An arginine on a helix, flanked by acidic residues and leucines, marks the site this nanobody addresses on ferrous iron transport protein A from Calditrichota. Every structure and outcome here is computed, with no input from binding measurements.

Target: MKKDKPTKILPLSELKPGEEGTISEISDDFDSQDRLMELGLNRGTPVRVIKYAPLGDPMEINIRGYYLSIRKDMARHIRVRRRRRGRHFGN

Starting nanobody: EVQLQASGGGLVQPGGSLRLSCAASGITFGDYSVSWYRQAPGKQREVVATIFSNGILMYQDSVEGRFTISRDMAKNTVYLQMNSLKPEDTAVYFCNADRRRPRRLNYWGQGTQVTVSS

Predicted starting complex, target first:
């Protein structure tokens, strides 16, 4: 019935430290896409931004048991659906 | 013929360090993503760290902050510096090189044993 307002899909590079999301899409032209997907960077995978390096790049994120250091010009090819505020995890 | 030569394993006490090396011949690592895997007895092989061809670094959570993957292009060698070693790091470690284009090429080195024991 009602249209749910779509949760905004945005480049991973636009998430701020502490923000979370789920991977929605990775660009077809993204180098190493197949390898990253084999290693766990798949649609539906939860991600959380840990921090940006002191110069603002690269960004450091956690993905399902992996720590990933990725430059922002690469991270913009990964699309995420941002999680709404107030969501809690019990561990 | 392509060969990946993994070396640097050994026996160390908890808290110790080792540096693994994966030297390649027959290919140059520039276009390859290089991963270190490990396999402990009775467990499935798991990826520990990867340096991707585009510069992305990836670490398993259990080794982040203790292990550092790096590449020396002049020596065509990838390293895994392993610090603060724990008994649970005991495994055979393997290097893997993967290139997606123009066609997928994937190569494995032989294993090198790492044993962390009192």
């Amino acid at each position: 019935m009602k249209k749910d307002k779509p949760t905004k899909i945005l480049p991973l590079s636009e998430l701020k430290p502490g923000e979370e999301g789920t991977i929605s899409e990775i660009s077809d032209d993204f180098d190493s896409q197949d390898r990253l997907m084999e290693l766990g960077l798949n649609r539906g995978t939860p991600v959380r931004v840990i921090k940006y390096a002191p110069l603002g790049d690269p960004m450091e994120i956690n993905i399902r048991g992996y720590y990933l250091s990725i430059r922002k010009d690469m991270a913009r090819h990964i699309r995420v659906r941002r999680r709404r505020r107030g969501r809690h995890f019990g561990n | 013929e392509v060969q990946l030569q993994a070396s640097g394993g050994g026996l160390v006490q908890p808290g110790g360090s080792l540096r693994l090396s994966c030297a390649a011949s027959g290919i140059t690592f520039g276009d390859y993503s290089v991963s270190w895997y490990r396999q402990a007895p009775g467990k499935q092989r798991e990826v520990v760290a990867t340096i991707f061809s585009n510069g992305i670094l990836m670490y398993q959570d259990s080794v982040e902050g203790r292990f550092t993957i790096s590449r020396d292009m002049a020596k065509n060698t990838v390293y895994l510096q392993m610090n603060s070693l724990k008994p649970e790091d005991t495994a055979v470690y393997f290097c893997n090189a993967d290139r997606r284009r123009p066609r997928r090429l994937n190569y494995w080195g032989q294993g090198t044993q790492v044993t962390v024991s009192s």

Numbering is sequential along each chain, not by an antibody scheme. The arginine is the target's R35, initially surrounded by binder residues S35, Y37, F52, N96 and D98. The binder's CDR2 runs from this helix to a target strand spanning Y66 to I70. The starting nanobody is the first working design.

## Trial 1: S35R and F52E

The binder's S35, in CDR1, hydrogen-bonds to target R35, while F52, in CDR2, rests against target S32, R35, L36 and L39. The pair is predicted to be deleterious, and the model finds no reliable pose. Placing arginine beside arginine could be the cause, as could replacing a ring with a charge beside leucines.

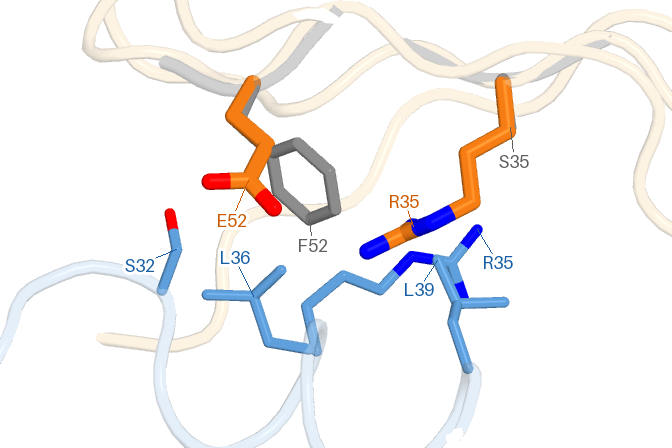
S35R and F52E laid onto the earlier pose near target R35, L36 and L39, with old side chains gray, new ones orange and target residues blue. These views use one predicted model apiece and draw its polar contacts as dashes; the text counts only contacts that most of the models share.

## Trial 2: T50K

T50, in CDR2, touches the target's L39. With lysine there, predicted affinity decreases and the placement becomes uncertain. A long, charged side chain probably fits poorly where a small one meets a leucine.

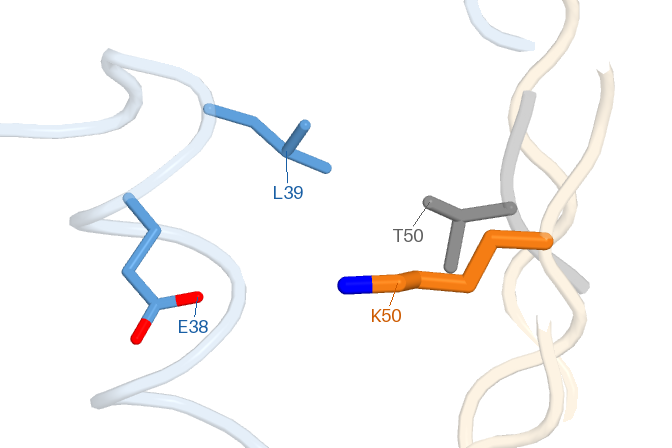
T50K with target E38 and L39.

## Trial 3: N54E

N54, in CDR2, hydrogen-bonds to the backbone of target D31 and touches M74. This swap is expected to enhance affinity, and it joins the working design.

E54 keeps both contacts, lies against target F30 and S32, and adds hydrogen bonds to S32 and, through its own backbone, R71. Elsewhere, binder R101 gains a hydrogen bond to the target's D28 backbone, while binder S53 loses its bonds to D31 and S32. Glutamate's longer reach seems to outweigh that loss and the nearby negative charge of D31.

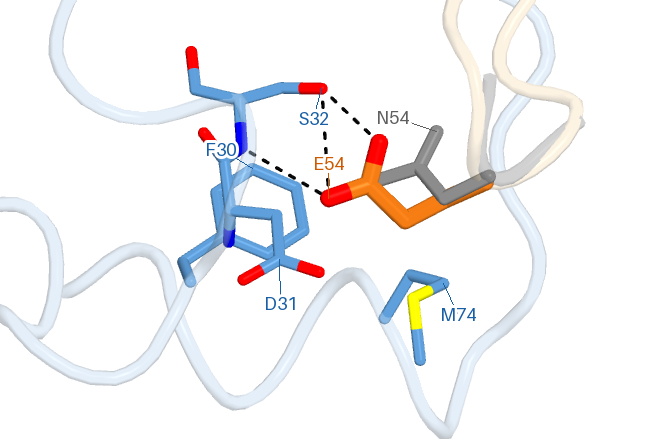
N54E with target F30, D31, S32 and M74.

## Trial 4: D98E

D98, in CDR3, lies against target R35 and close to the like-charged E38. The variant is less likely to bind, by the model, and has no dependable pose. The charge is unchanged, so the extra length may be awkward while this position sits against the helix.

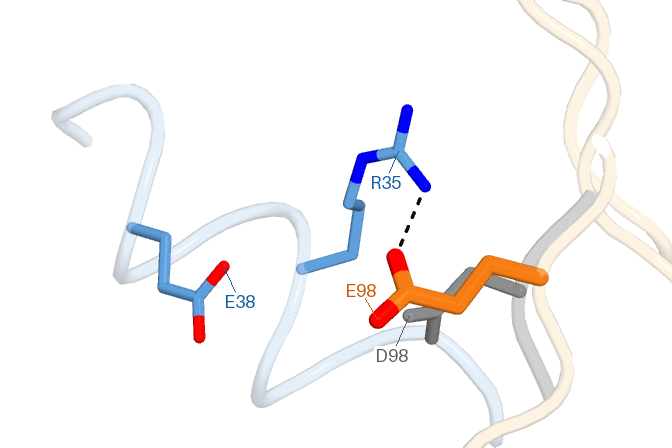
D98E with target R35 and E38.

## Trial 5: F52N and L57I

F52 covers the target helix, and L57, also in CDR2, touches target S69 and pairs with it backbone to backbone. Predicted affinity decreases sharply, with no convincing complex. Asparagine gives up a broad nonpolar surface, and isoleucine branches next to the paired backbone, so either could be responsible.

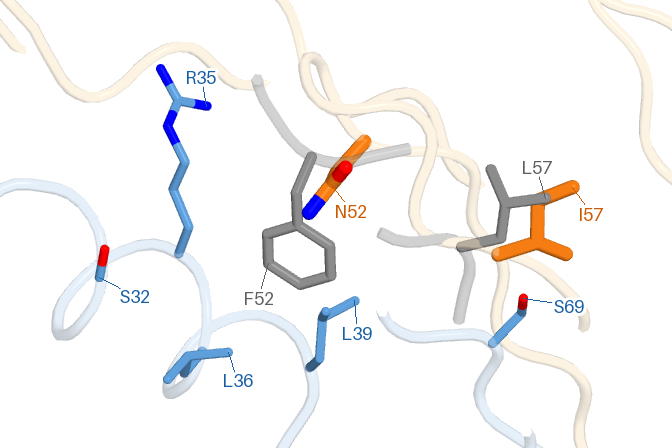
F52N and L57I with target R35, L36, L39 and S69.

## Trial 6: F52Y, I56K and Y59E

All three lie in CDR2: F52 meets the helix, I56 nestles against target F30, L68 and I70, and Y59 pairs with the backbone of target Y67. The set is predicted to be strongly deleterious, and its pose is unresolved. Lysine in a hydrophobic patch is a natural suspect, though the swaps cannot be separated here.

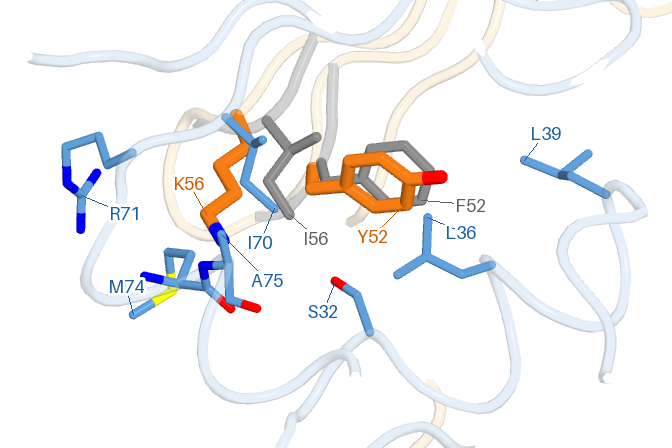
F52Y and I56K laid onto the earlier pose near target L36, L39, I70 and M74.

## Trial 7: I56W

This time I56 changes alone, amid target F30, L68 and I70. Tryptophan is expected to reduce affinity greatly, and the model cannot settle on a placement. Hydrophobicity alone appears insufficient, and the indole is probably the wrong size and shape.

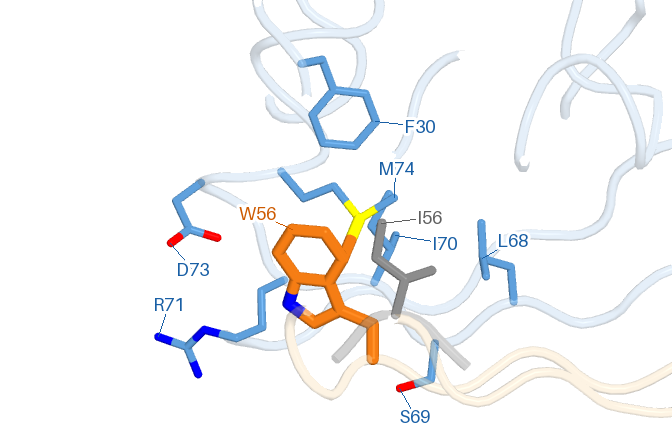
I56W with target F30, L68, I70 and M74.

## Trial 8: F29V and M58K

The binder's F29, in CDR1, has no consistent target contact, whereas M58, in CDR2, touches target L39, L41, Y66 and L68. Predicted affinity increases, and both swaps are carried forward.

The pose shifts. K58 still lies along Y66 and L68, presumably using its hydrocarbon stem, but leaves L39 and L41. Target R35 changes partners, dropping hydrogen bonds to binder S35 and Y37 while gaining one to S33 and a salt bridge with E54. Binder V47 also comes off L39. The new charge pair may explain the gain, but neither swap can be credited separately.

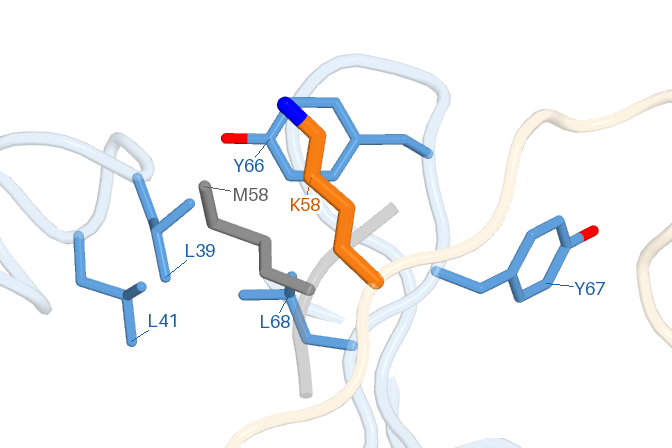
M58K with target L39, L41, Y66 and L68.

## Trial 9: I56L

In the shifted pose, I56 touches target L36, L39 and M74. The leucine variant is much less likely to bind, by the model. L56 still reaches L36 and M74 and trades L39 for I70, which hardly explains so large a drop. Together with the tryptophan result, it suggests that isoleucine's particular shape matters.

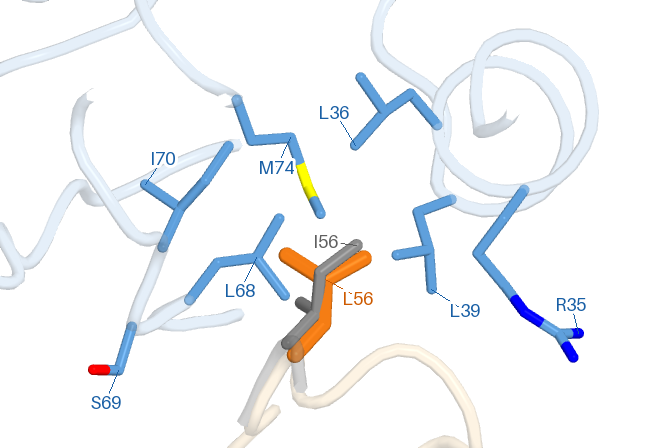
I56L with target L36, L39, I70 and M74.

## Trial 10: F52Y

F52 now rests on target R35 and L39. On its own, the swap to tyrosine is predicted to be beneficial, and the working design takes it. Y52 touches the same residues, so the contacts do not explain the gain, though a hydroxyl might suit the partly polar surroundings. This also points to the other swaps, or the earlier pose, as the trouble in trial 6.

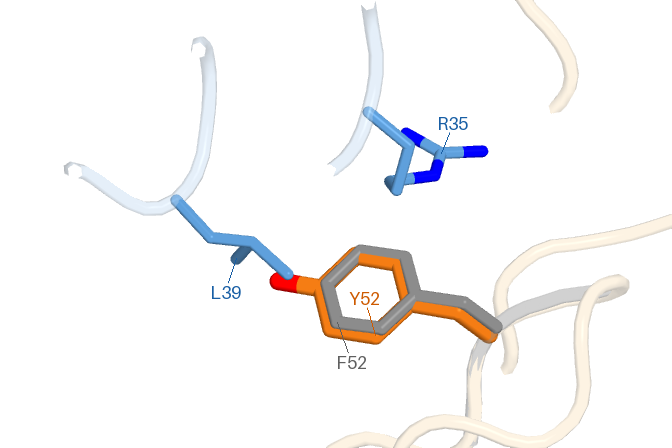
F52Y with target R35 and L39.

## Trial 11: Y52S, L57I and Y59R

Y52 lies on the target helix, while L57 and Y59 pair with target S69 and Y67. Together these swaps are expected to reduce affinity severely, and no trustworthy pose emerges. Serine cannot cover R35 and L39 as a ring does, but both strand-pairing positions change too, leaving the cause open.

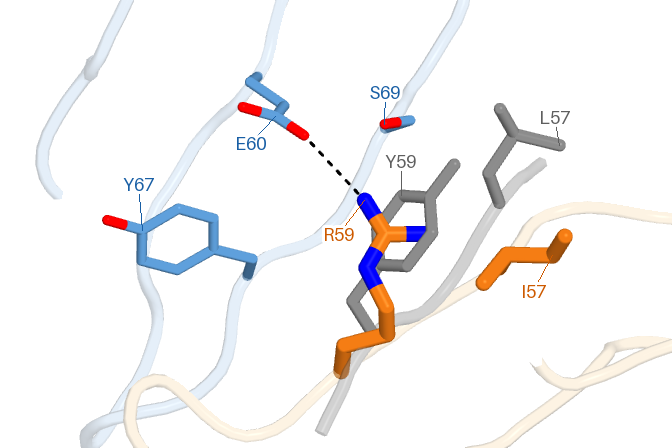
L57I and Y59R with target E60, Y67 and S69.

## Trial 12: S53A, L57Y and R100N

The binder's S53 only grazes target R35, and R100, in CDR3, only grazes E38. L57 pairs with S69. Predicted affinity decreases.

A53 and N100 have no persistent contacts, while Y57 keeps both the backbone pairing and the packing on S69, and binder I56 gains contact with L36. Backbone bonds can evidently survive a side-chain change, but these small differences do not clearly account for the decline.

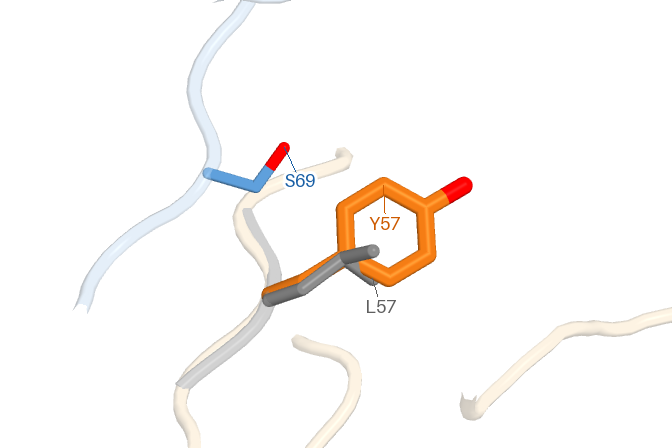
L57Y with target S69.

## Trial 13: E54Y, K58L and Y59F

E54 forms the salt bridge with target R35 and a backbone hydrogen bond to R71. K58 lies along Y66 and L68, and Y59 pairs with Y67. By the model, this variant is far less likely to bind, and its placement is unclear. Losing the charge opposite R35 is a plausible cause, though not an isolated one.

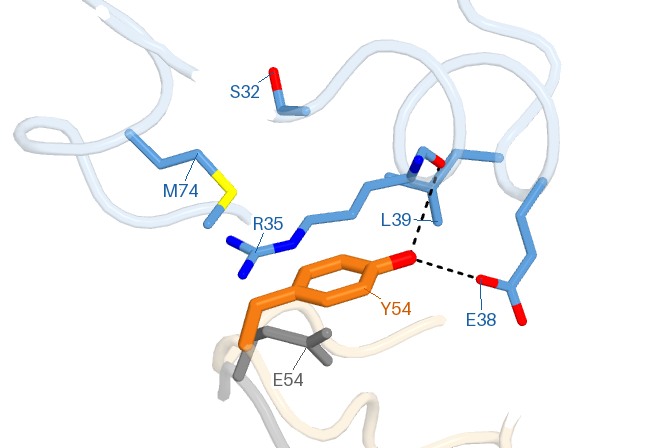
E54Y with target R35, E38, L39 and M74.

## Trial 14: Y52W, S53Q and Y59M

Y52 sits on target R35 and L39, S53 brushes R35, and Y59 pairs with Y67. The combination is predicted to be highly deleterious, yielding no credible pose. Two larger neighbors may crowd the helix, or methionine may serve the strand less well than a ring.

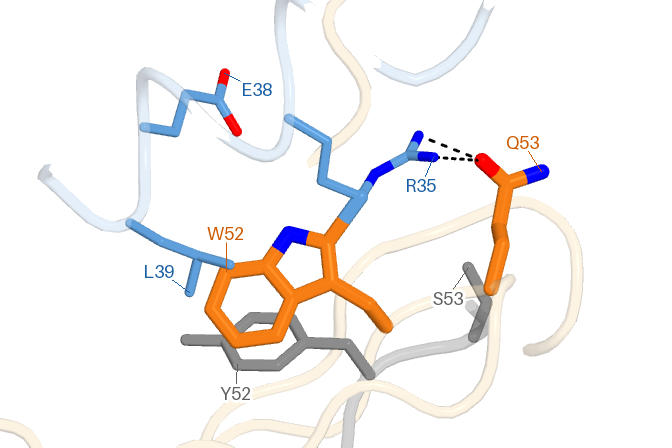
Y52W and S53Q with target R35, E38 and L39.

## Trial 15: E54H and Y59V

These swaps replace the binder's salt-bridge partner for R35 and its backbone partner for Y67. Predicted affinity decreases steeply, and the model cannot place the binder with confidence. Histidine lacks the negative charge, echoing trial 13, but position 59 again changes alongside it.

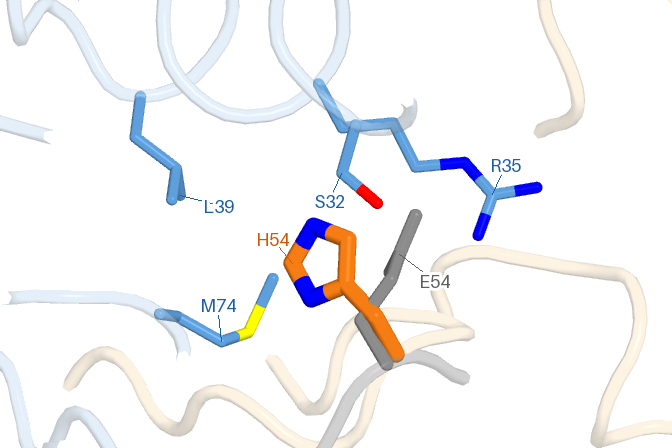
E54H with target S32, R35, L39 and M74.

## Trial 16: S33A, Y59W and D98E

The binder's S33, in CDR1, hydrogen-bonds to target R35, Y59 pairs with Y67, and D98 no longer has a regular contact. The trio is expected to enhance affinity, and all three enter the working design.

W59 preserves the backbone pairing and spreads over target E60, Y67, L68 and S69. A33 gives up the hydrogen bond, and binder E64 stops packing against E60. E98 has no lasting target contact, which may be why the swap is tolerated here, unlike in trial 4. The broad indole is the likeliest source of the gain, although it is not tested alone.

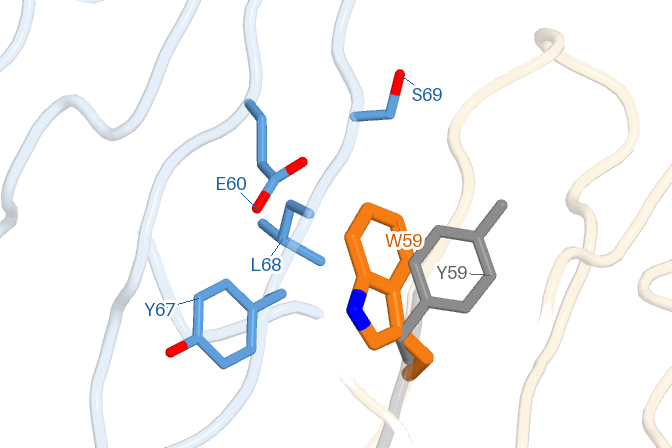
Y59W with target E60, Y67, L68 and S69.

## Trial 17: Y52E and R101Y

Y52 covers target R35 and L39, and R101, in CDR3, forms a salt bridge with target D34. The result is much less likely to bind, by the model, with no stable placement. Glutamate could in principle pair with R35, but it would replace little of the ring's packing on L39. The salt bridge to D34 is removed as well.

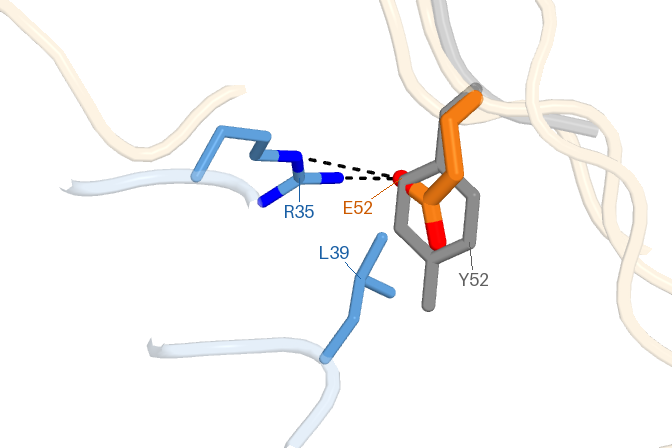
Y52E with target R35 and L39.

## Trial 18: Y52D and L57V

Y52 packs against the helix and L57 against target S69. This pair is expected to reduce affinity substantially, and the pose is again undetermined. As in trials 5 and 11, a small polar residue at 52 comes with a beta-branched one at 57, so their effects remain entangled.

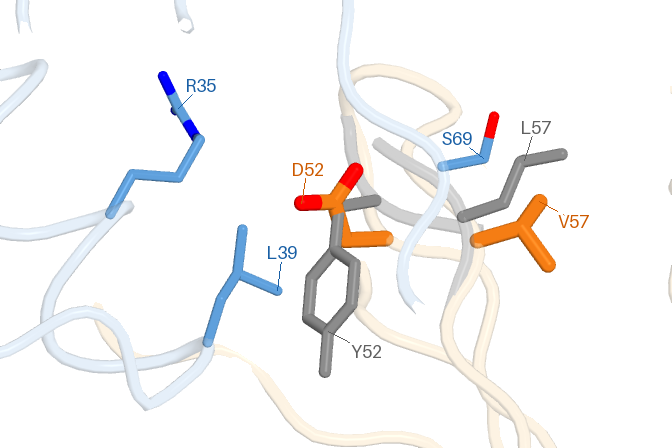
Y52D and L57V with target R35, L39 and S69.

## Trial 19: R101N

R101, the partner of target D34, now changes alone. The swap is predicted to be neutral, and the working design keeps arginine. N101 makes no sustained contact, so the salt bridge seems to contribute little, perhaps because water competes for it. That makes Y52E the stronger suspect in trial 17.

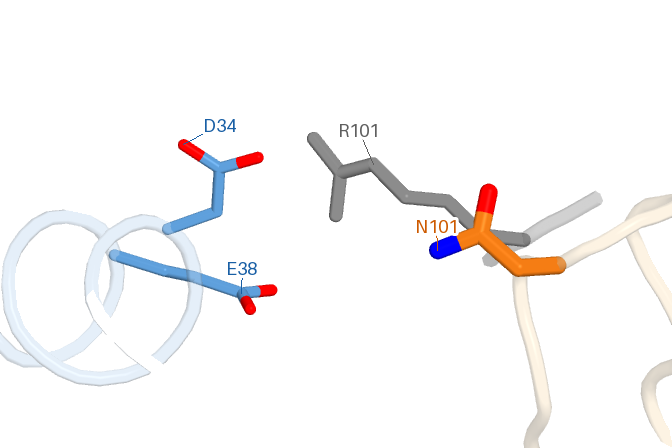
R101N with target D34 and E38.

## The final design

The best design comes from trial 16 and carries F29V, S33A, F52Y, N54E, M58K, Y59W and D98E. Its predicted affinity is far above the starting nanobody's, and its interface is modelled with confidence.

Final sequence: EVQLQASGGGLVQPGGSLRLSCAASGITVGDYAVSWYRQAPGKQREVVATIYSEGILKWQDSVEGRFTISRDMAKNTVYLQMNSLKPEDTAVYFCNAERRRPRRLNYWGQGTQVTVSS

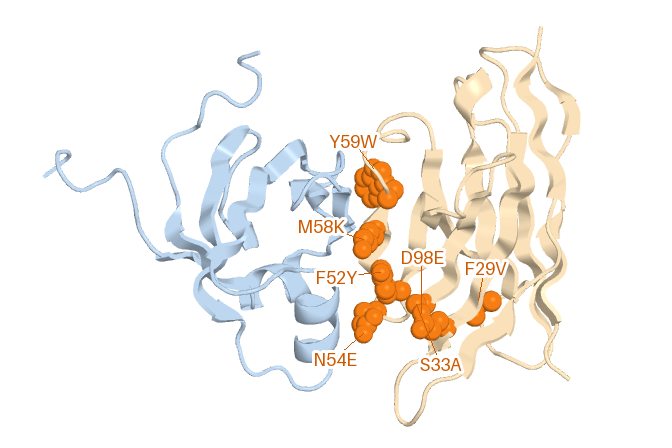
The final complex, with the target pale blue, the binder pale orange and side chains that differ from the start as orange spheres.

## What this target wants

The predictions favor a binder whose CDR2 spans the helix and the strand. On the helix side, they favor tyrosine at 52 over target R35 and L39, glutamate at 54 to pair with R35, and isoleucine at 56 against L39 and M74.

Along the strand, they favor backbone pairing from binder positions 57 and 59 to target S69 and Y67, with leucine at 57, lysine's long stem at 58 and a broad tryptophan at 59. The last two are supported only in combination with other swaps. Framework residues D61 and E64 also contact target Y67, while the CDR3 salt bridge to D34 looks optional.

The predictions argue against replacing I56, even with leucine, and against lysine at 50 in the starting pose. With less certainty, since other swaps always come along, they also disfavor small or acidic residues at 52, beta-branching at 57 and giving up the negative charge at 54.